# A nanobody against a bacterial ribonuclease inhibitor

The target is a bacterial ribonuclease inhibitor.

Target sequence: MSDKPVIEIDGARFRTLNGFYDEIERALLGPGVRWGRNLDAFNDVLRGGFGITPAGGFVIRWRRSARSRERLGVGRGGQQLFDTLVEIIRVHGPGGEEAEDGVDLELL

Starting nanobody, numbered sequentially along the chain: QVQLQESGGGLVQPGGSLRLSCAASGDVSTIKGVGWYRQSPGKQRELVATIFRSGNIAHVYSVKGRFTISRENAKNAWYLQMNSLKPEDTGVYYCHAKLRGLLESWGQGTQVTVSS

The two are predicted to dock like this:
């Protein structure tokens, strides 16, 4: 199987959706990149096109993800924000509508 | 397949401006996003800015306020407007397209030289 790059994010480093965007910025995009910082823009960055991940997709390894589920809470529609973020990631991985993007998710 | 053709590079004095163009042909409907990358002498190719099919933009902080990426859908063309150019902006600038299916296409590059 491929040696996809692993992008580690850590549920202990953030408590909010904005904190999650900070973690994505640090781990996936790099600290010198400005982006939209909203769910639509998050969906876009999972398609790649930044110079920090090679072609062929990548793995998001979400450490302490149970903590993220506890801390992020619910959004305006009453949906768990953690579930929303996971759903967005899984669009780009196995079984998703854009699975060709090759994004794997590991919830640890 | 998608073919990309860059143009607009050249020699310019510090503080000057250049506008790079990237024209796409072929299976252009498969393009998910277009970015500009640059490679300075002795360094690896690095992202400058990207515009996604959605219209969302990302760019590196070092070009903040000086470079603007845009697109013209009717012409399958993308642009990088480069203002307030500095010697450290010197390098080969490449147009890059991310395509469906983890495919990608690169232009041949256009030289930008900023020198007094």
């Amino acid at each position: 199987m491929s040696d996809k790059p692993v992008i580690e994010i850590d549920g202990a480093r953030f408590r909010t959706l904005n904190g999650f965007y900070d973690e994505i910025e640090r781990a996936l995009l790099g600290p010198g990149v400005r982006w939209g910082r909203n769910l639509d823009a998050f969906n876009d960055v999972l398609r790649g096109g930044f110079g920090i991940t090679p072609a062929g997709g990548f793995v998001i390894r979400w450490r302490r993800s149970a903590r993220s589920r506890e801390r992020l809470g619910v959004g305006r529609g009453g949906q768990q924000l953690f579930d929303t973020l996971v759903e967005i990631i899984r669009v780009h991985g196995p079984g998703g509508e854009e699975a060709e993007d090759g994004v794997d998710l590991e919830l640890l | 397949q998608v073919q990309l053709q860059e143009s607009g590079g050249g020699l310019v004095q510090p503080g000057g401006s250049l506008r790079l163009s990237c024209a796409a042909s072929g299976d252009v409907s498969t393009i998910k996003g277009v970015g500009w990358y640059r490679q300075s002498p002795g360094k690896q190719r690095e992202l400058v800015a990207t515009i996604f099919r959605s219209g969302n933009i990302a760019h590196v902080y070092s070009v903040k306020g000086r470079f603007t990426i845009s697109r013209e859908n009717a012409k399958n063309a993308w642009y990088l407007q480069m203002n307030s150019l500095k010697p450290e902006d010197t390098g080969v600038y490449y147009c890059h397209a991310k395509l469906r299916g983890l495919l990608e296409s690169w232009g041949q590059g256009t030289q930008v030289t900023v020198s007094s």

Every structure and outcome here is a computed prediction, not a laboratory measurement.

## Round 1: N56D/G101D

The binder's N56, in CDR2, hydrogen-bonds to target D40 and D44 and rests on A41. Its G101, in CDR3, grazes target E100. This variant shows a large predicted loss in affinity, with no reliable pose. Both new aspartates would face acidic residues, so repulsion is a likely cause.

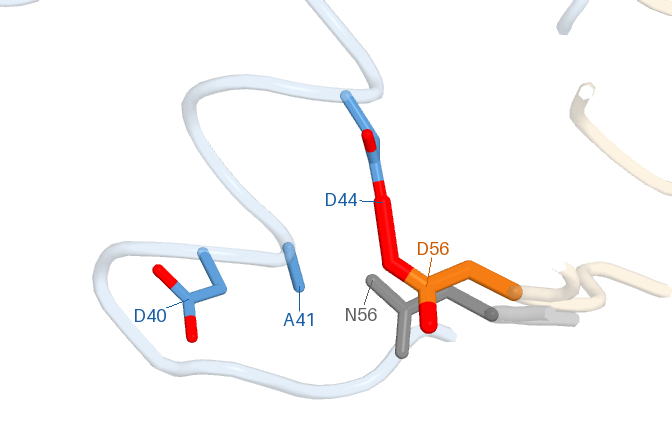
N56D near target D40, A41 and D44, with the old side chain gray, the new one orange and target residues blue. The close-ups each come from a single predicted structure, whose polar contacts are dashed; the text goes by what most predictions agree on, which may be fewer bonds.

## Round 2: I57P/L102A

The binder's I57 (CDR2) brushes target R34 to G36, while its L102 (CDR3) packs against target G56 and D101. The pair probably makes a much worse binder, and no convincing complex emerges. Proline may distort CDR2, and alanine offers less packing surface.

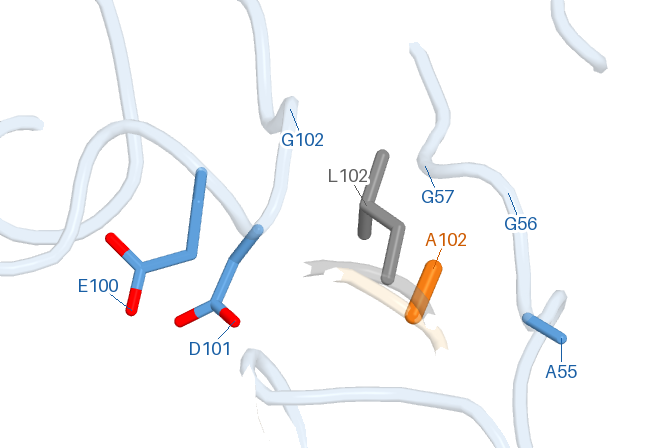
L102A near target A55, G56, E100 and D101.

## Round 3: F52E/I57V

The binder's F52 (CDR2) lies against target D44, V45 and F50, while its I57 makes only glancing contact. With these mutations, predicted binding declines sharply and the pose becomes uncertain. Glutamate probably suits neither the greasy patch nor the neighboring acid.

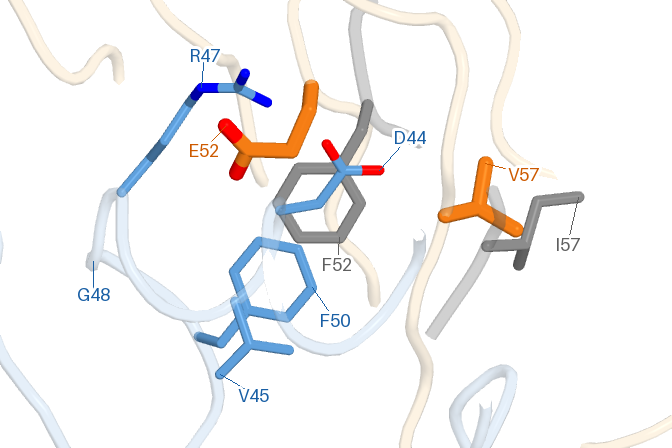
F52E/I57V with target D44, V45 and F50.

## Round 4: N56K/E104A

The binder's N56 bonds to target D40 and D44, and its E104 (CDR3) skims target A55. The variant should bind far less avidly than the baseline, and it finds no dependable pose. Lysine complements the acids in charge but may be too long for the site.

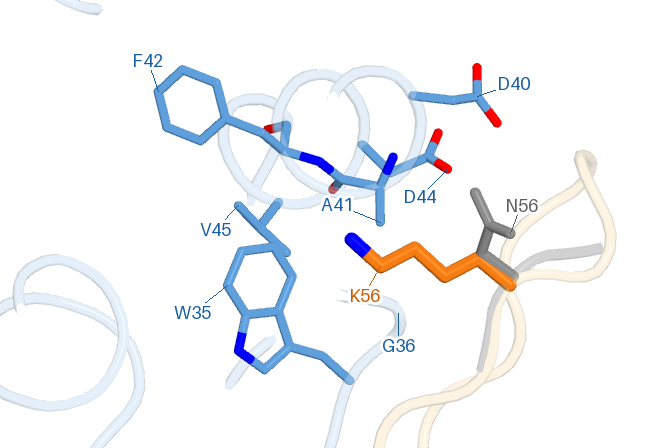
N56K laid onto the earlier pose, near target D40, A41 and D44.

## Round 5: T50G/E104R

The binder's T50 (CDR2) has no consistent partner, and its E104 hardly reaches target A55. Engagement likely fades. Yet the new R104 packs on target A55 and bonds to its backbone, G50 grazes target F50, and binder K98 gains a salt bridge to target D101. These contacts do not explain the loss, though glycine may loosen the binder's strand.

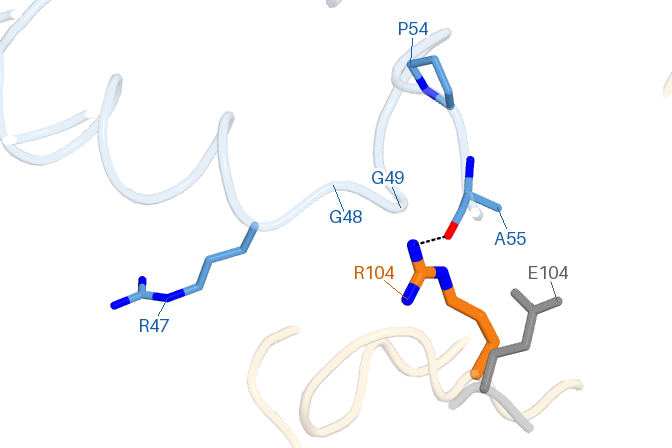
E104R near target P54 and A55.

## Round 6: I57L/G101D

The binder's I57 lightly touches target R34 to G36, and its G101 sits by target E100. The prediction is a large loss in affinity, without a reliable pose. As in round 1, aspartate beside target E100 is a suspect, although the leucine may contribute.

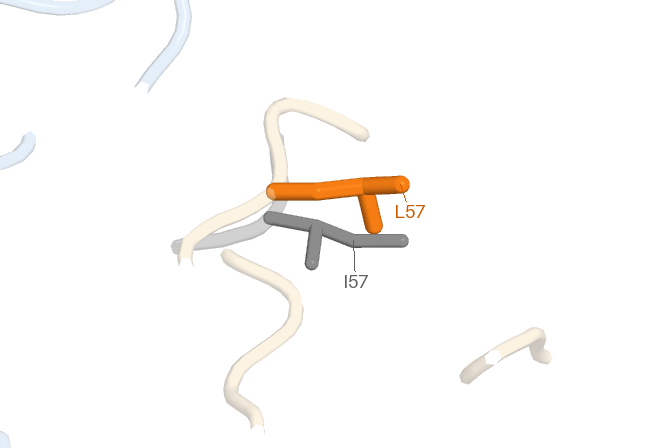
I57L, with no target residue close enough to draw.

## Round 7: T30S/K98R

The binder's T30 (CDR1) has no stable contact, while its K98 (CDR3) hydrogen-bonds to the backbone of target R47. The result is probably a better binder, and it becomes the baseline.

R98 bonds to the backbone of target G48, packs on G49 and F50, and forms salt bridges with E100 and D101, while binder K32 loses its bridge to target D101. Arginine's broad, flat, charged tip seems able to serve both the loop and the acids. S30 remains out of contact, so R98 is the likelier cause, although it is not tested alone.

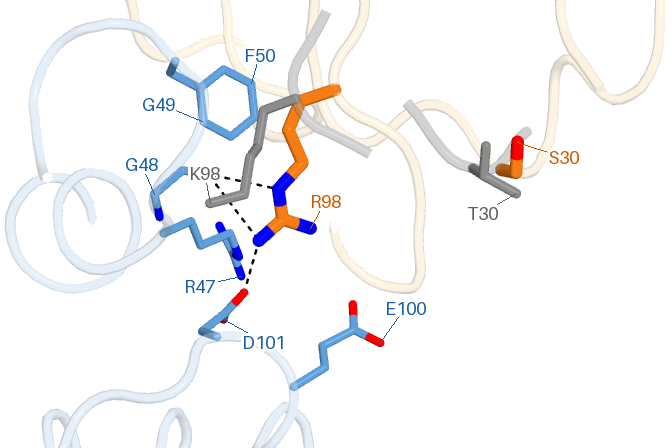
K98R/T30S with target R47 to F50, E100 and D101.

## Round 8: S54Y/N56G

The binder's S54 (CDR2) and N56 both hydrogen-bond to target D44, and N56 also reaches target D40. Modelled binding drops steeply, leaving no trustworthy pose. Tyrosine probably crowds the site, while glycine has no side chain to offer the acids.

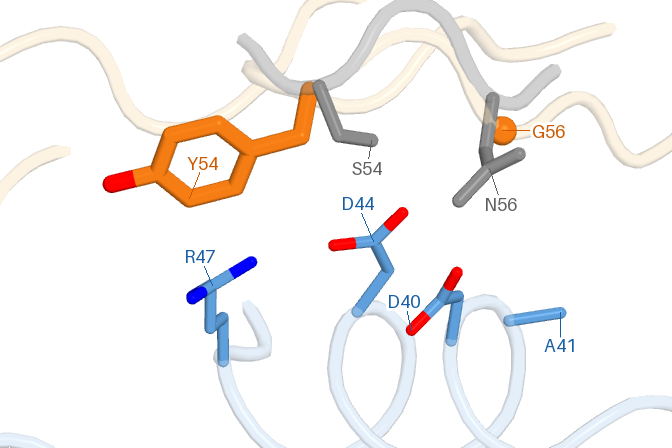
S54Y/N56G near target D40, A41 and D44.

## Round 9: N56R/R98T

The binder's N56 engages target D40 and D44, while its R98 links the target's G48 to F50 loop with E100 and D101. This variant should bind much less avidly than the baseline.

R56 forms salt bridges with target D40 and D44, but T98 keeps only the backbone bond to target G48. Losing the arginine's reach and charge may outweigh the new bridges, or R56 may itself fit poorly.

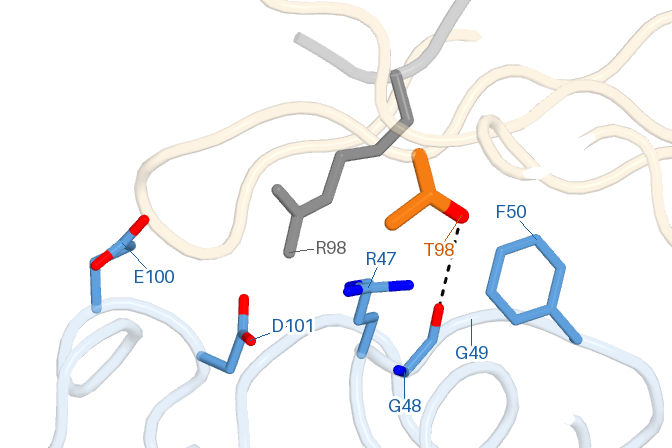
R98T with target R47 to F50, E100 and D101.

## Round 10: F52L/S54T

The binder's F52 covers target D44, V45, F50 and I52, and its S54 bonds to target D44. Engagement likely weakens.

T54 keeps the bond, but L52 touches target D44, G49 and F50, giving up V45 and I52. The pose shifts, and binder N56 loses its bond to target D40. Leucine may fill this patch less well than a ring does.

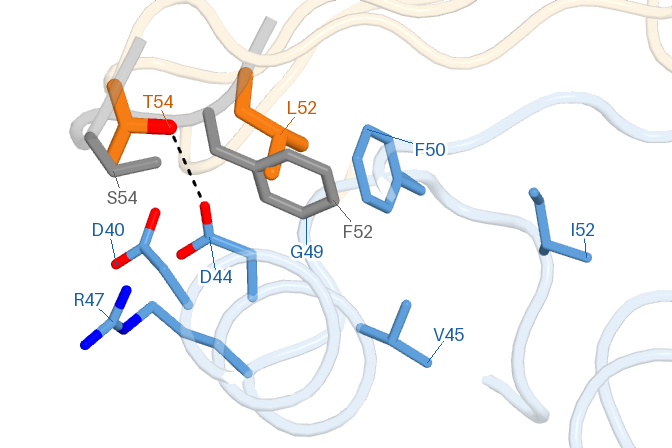
F52L/S54T with target D44, V45, G49, F50 and I52.

## Round 11: S54F/R98K

The binder's S54 bonds to target D44, and its R98 spans the target's glycine-rich loop and nearby acids. Predicted affinity falls heavily, and no clear pose remains. The starting design docks with K98, so suspicion falls mainly on phenylalanine, which is bulky and lacks serine's hydroxyl.

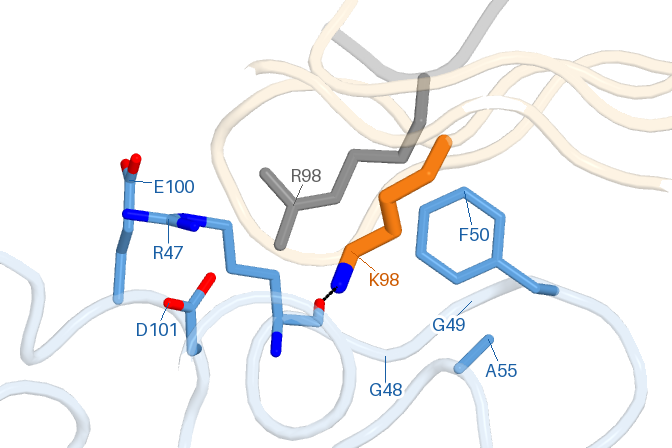
R98K near target G48 to F50, E100 and D101.

## Round 12: V34Y/S54N

The binder's V34 (CDR1) just reaches target F50, while its S54 bonds to target D44. This is probably a far worse binder, with no credible pose. Both replacements are larger and may crowd either the interface or the nanobody's own fold.

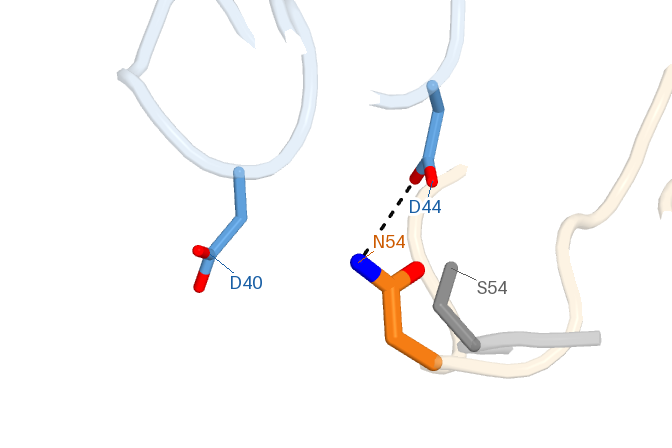
S54N near target D40 and D44.

## Round 13: N56Q/L102V

The binder's N56 bonds to target D40 and D44, and its L102 now only skims target A55, E100 and D101. Predicted binding declines sharply, and the pose is unresolved. Glutamine keeps the amide but extends it, suggesting that length matters here, although valine may share responsibility.

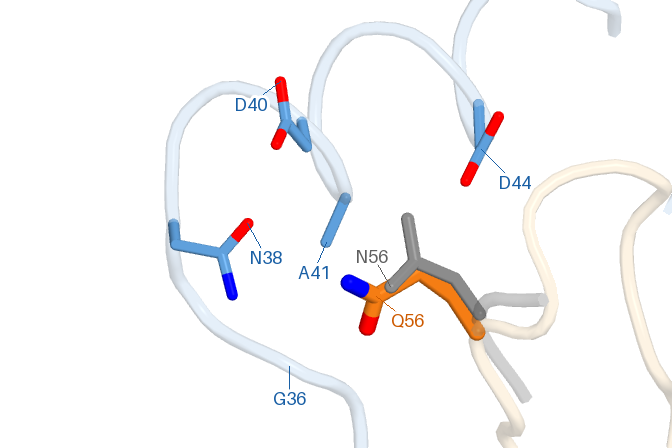
N56Q near target N38, D40, A41 and D44.

## Round 14: K32L/G101Y

The binder's K32 (CDR1) forms salt bridges with target E98 and E100, and its G101 backbone bonds to target E100. The variant should bind far more avidly than the baseline, which it replaces.

Y101 keeps the backbone bond and packs on target E100, while L32 merely brushes target R47 and F50. Binder R100 gains a bond to the backbone of target E97, and binder N56 now bonds to target N38. Tyrosine may steady CDR3 while R100 compensates for the lost lysine, but neither mutation is tested alone.

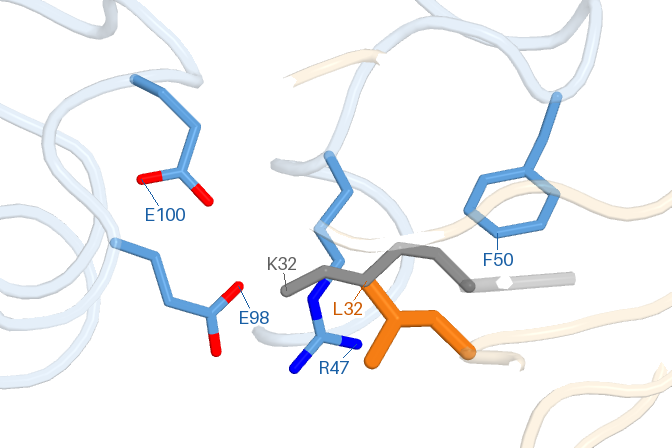
K32L with target R47, F50, E98 and E100.

## Round 15: I57L/A58Q

The binder's I57 and A58 (CDR2) lie loosely along target R34 and W35, with A58 also near target V33 and I52. Engagement likely fades greatly.

L57 keeps its light contacts and Q58 packs on target I52, while binder R98 loses its packing on target G49. The contacts explain little, but glutamine may be too large for this spot.

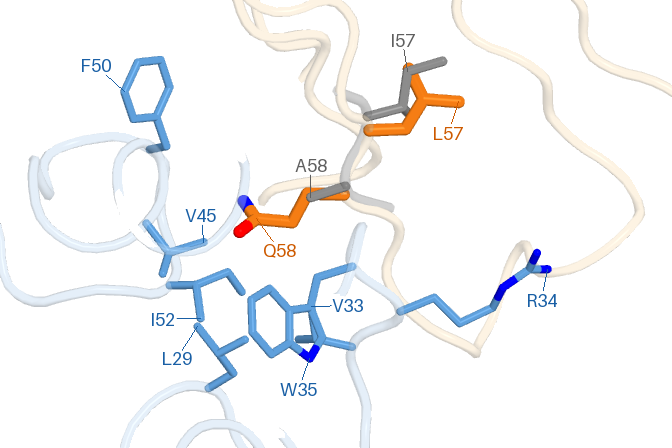
A58Q/I57L with target V33, R34, W35 and I52.

## Round 16: N56D/A58R

The binder's N56 bonds to target N38 and rests on A41, while its A58 sits lightly by target V33 and I52. The model predicts a large loss in affinity.

D56 loses the hydrogen bond and approaches target D44, and R58 presses on target V33. Binder Y37 and L47 lose contacts with target F50 and I52, respectively. Repulsion and crowding plausibly combine.

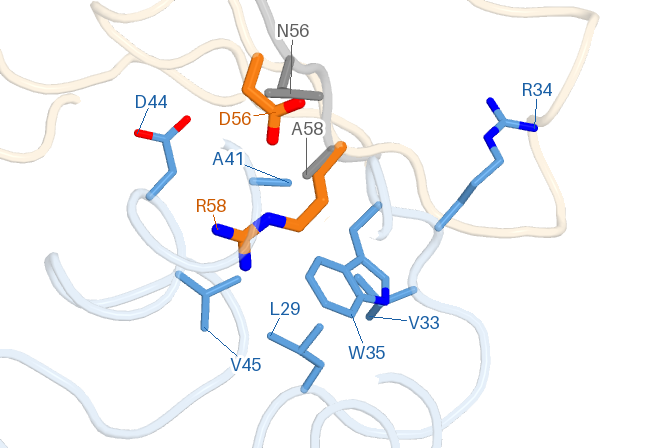
A58R/N56D with target V33, A41 and D44.

## Round 17: T50S/R100K

The binder's T50 now packs on target F50. Its R100 (CDR3) bonds to the backbone of target E97, lies on E98 and forms a salt bridge with E100. The pair probably yields a much worse binder.

S50 retains its packing, but K100 has no lasting contact, and binder Y101 loses its backbone bond to target E100. Charge alone seems insufficient, perhaps because lysine lacks arginine's spread of hydrogen-bond donors.

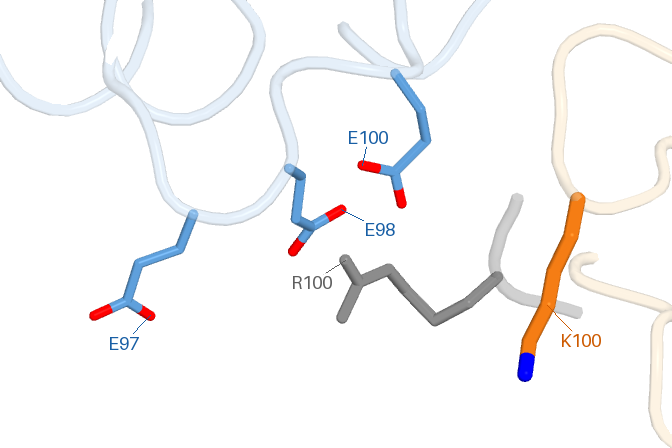
R100K near target E97, E98 and E100.

## Round 18: F52K/R98W

The binder's F52 rests on target D44 and F50, while its R98 engages target G48 to F50 and D101. Predicted binding falls steeply, with no reliable pose. Lysine probably suits the hydrophobic patch poorly, and tryptophan cannot form the salt bridge.

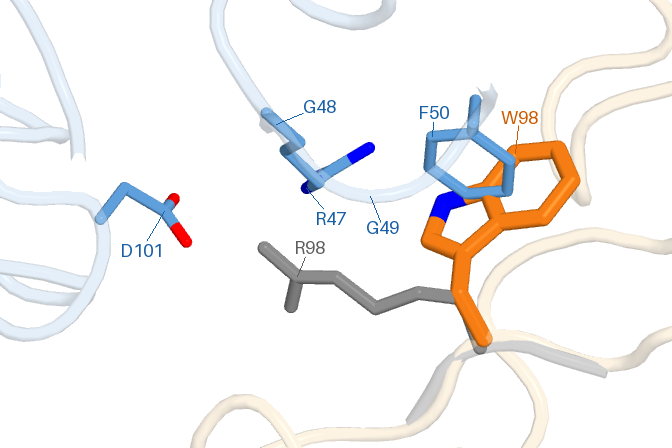
R98W laid onto the earlier pose, near target G48 to F50 and D101.

## What the target wants

The best design, from round 14, carries T30S/K32L/K98R/G101Y and is predicted to bind far better than the start.

Final sequence: QVQLQESGGGLVQPGGSLRLSCAASGDVSSILGVGWYRQSPGKQRELVATIFRSGNIAHVYSVKGRFTISRENAKNAWYLQMNSLKPEDTGVYYCHARLRYLLESWGQGTQVTVSS

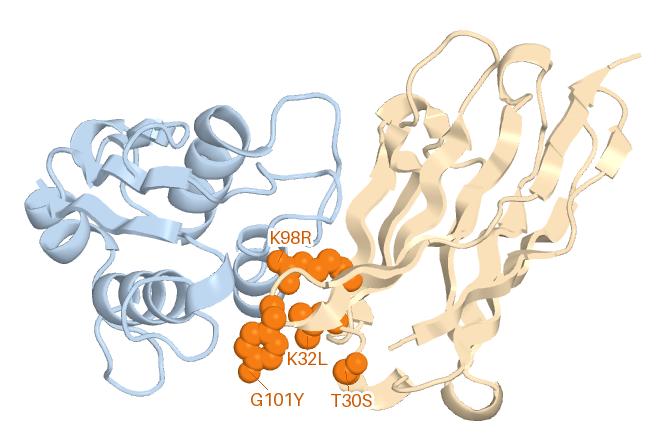
The final complex, with the target pale blue, the binder pale orange and mutated side chains as orange spheres.

In CDR3, the predictions favor arginines at 98 and 100, facing the target's glycine-rich loop and its acidic stretch from E97 to D101. They also favor tyrosine at binder 101, packed on target E100, together with leucine at binder 32.

In CDR2, they favor aromatic F52 against target F50 and D44, small polar S54 bonded to target D44, and the short amide of N56 by target N38 and A41. Around these, binder Y37, L47 and T50 hold target F50 to I52, while binder H59 and Y61 pair backbones with target R34 and G32. Of these supporting positions, only 50 is varied.

Because mutations come in pairs, the cautions are inferences. The predictions disfavor acids at binder 56 or 101, charge at 52, bulk at 54 or 58, and any tested replacement of N56, I57 or the two arginines, even a conservative one.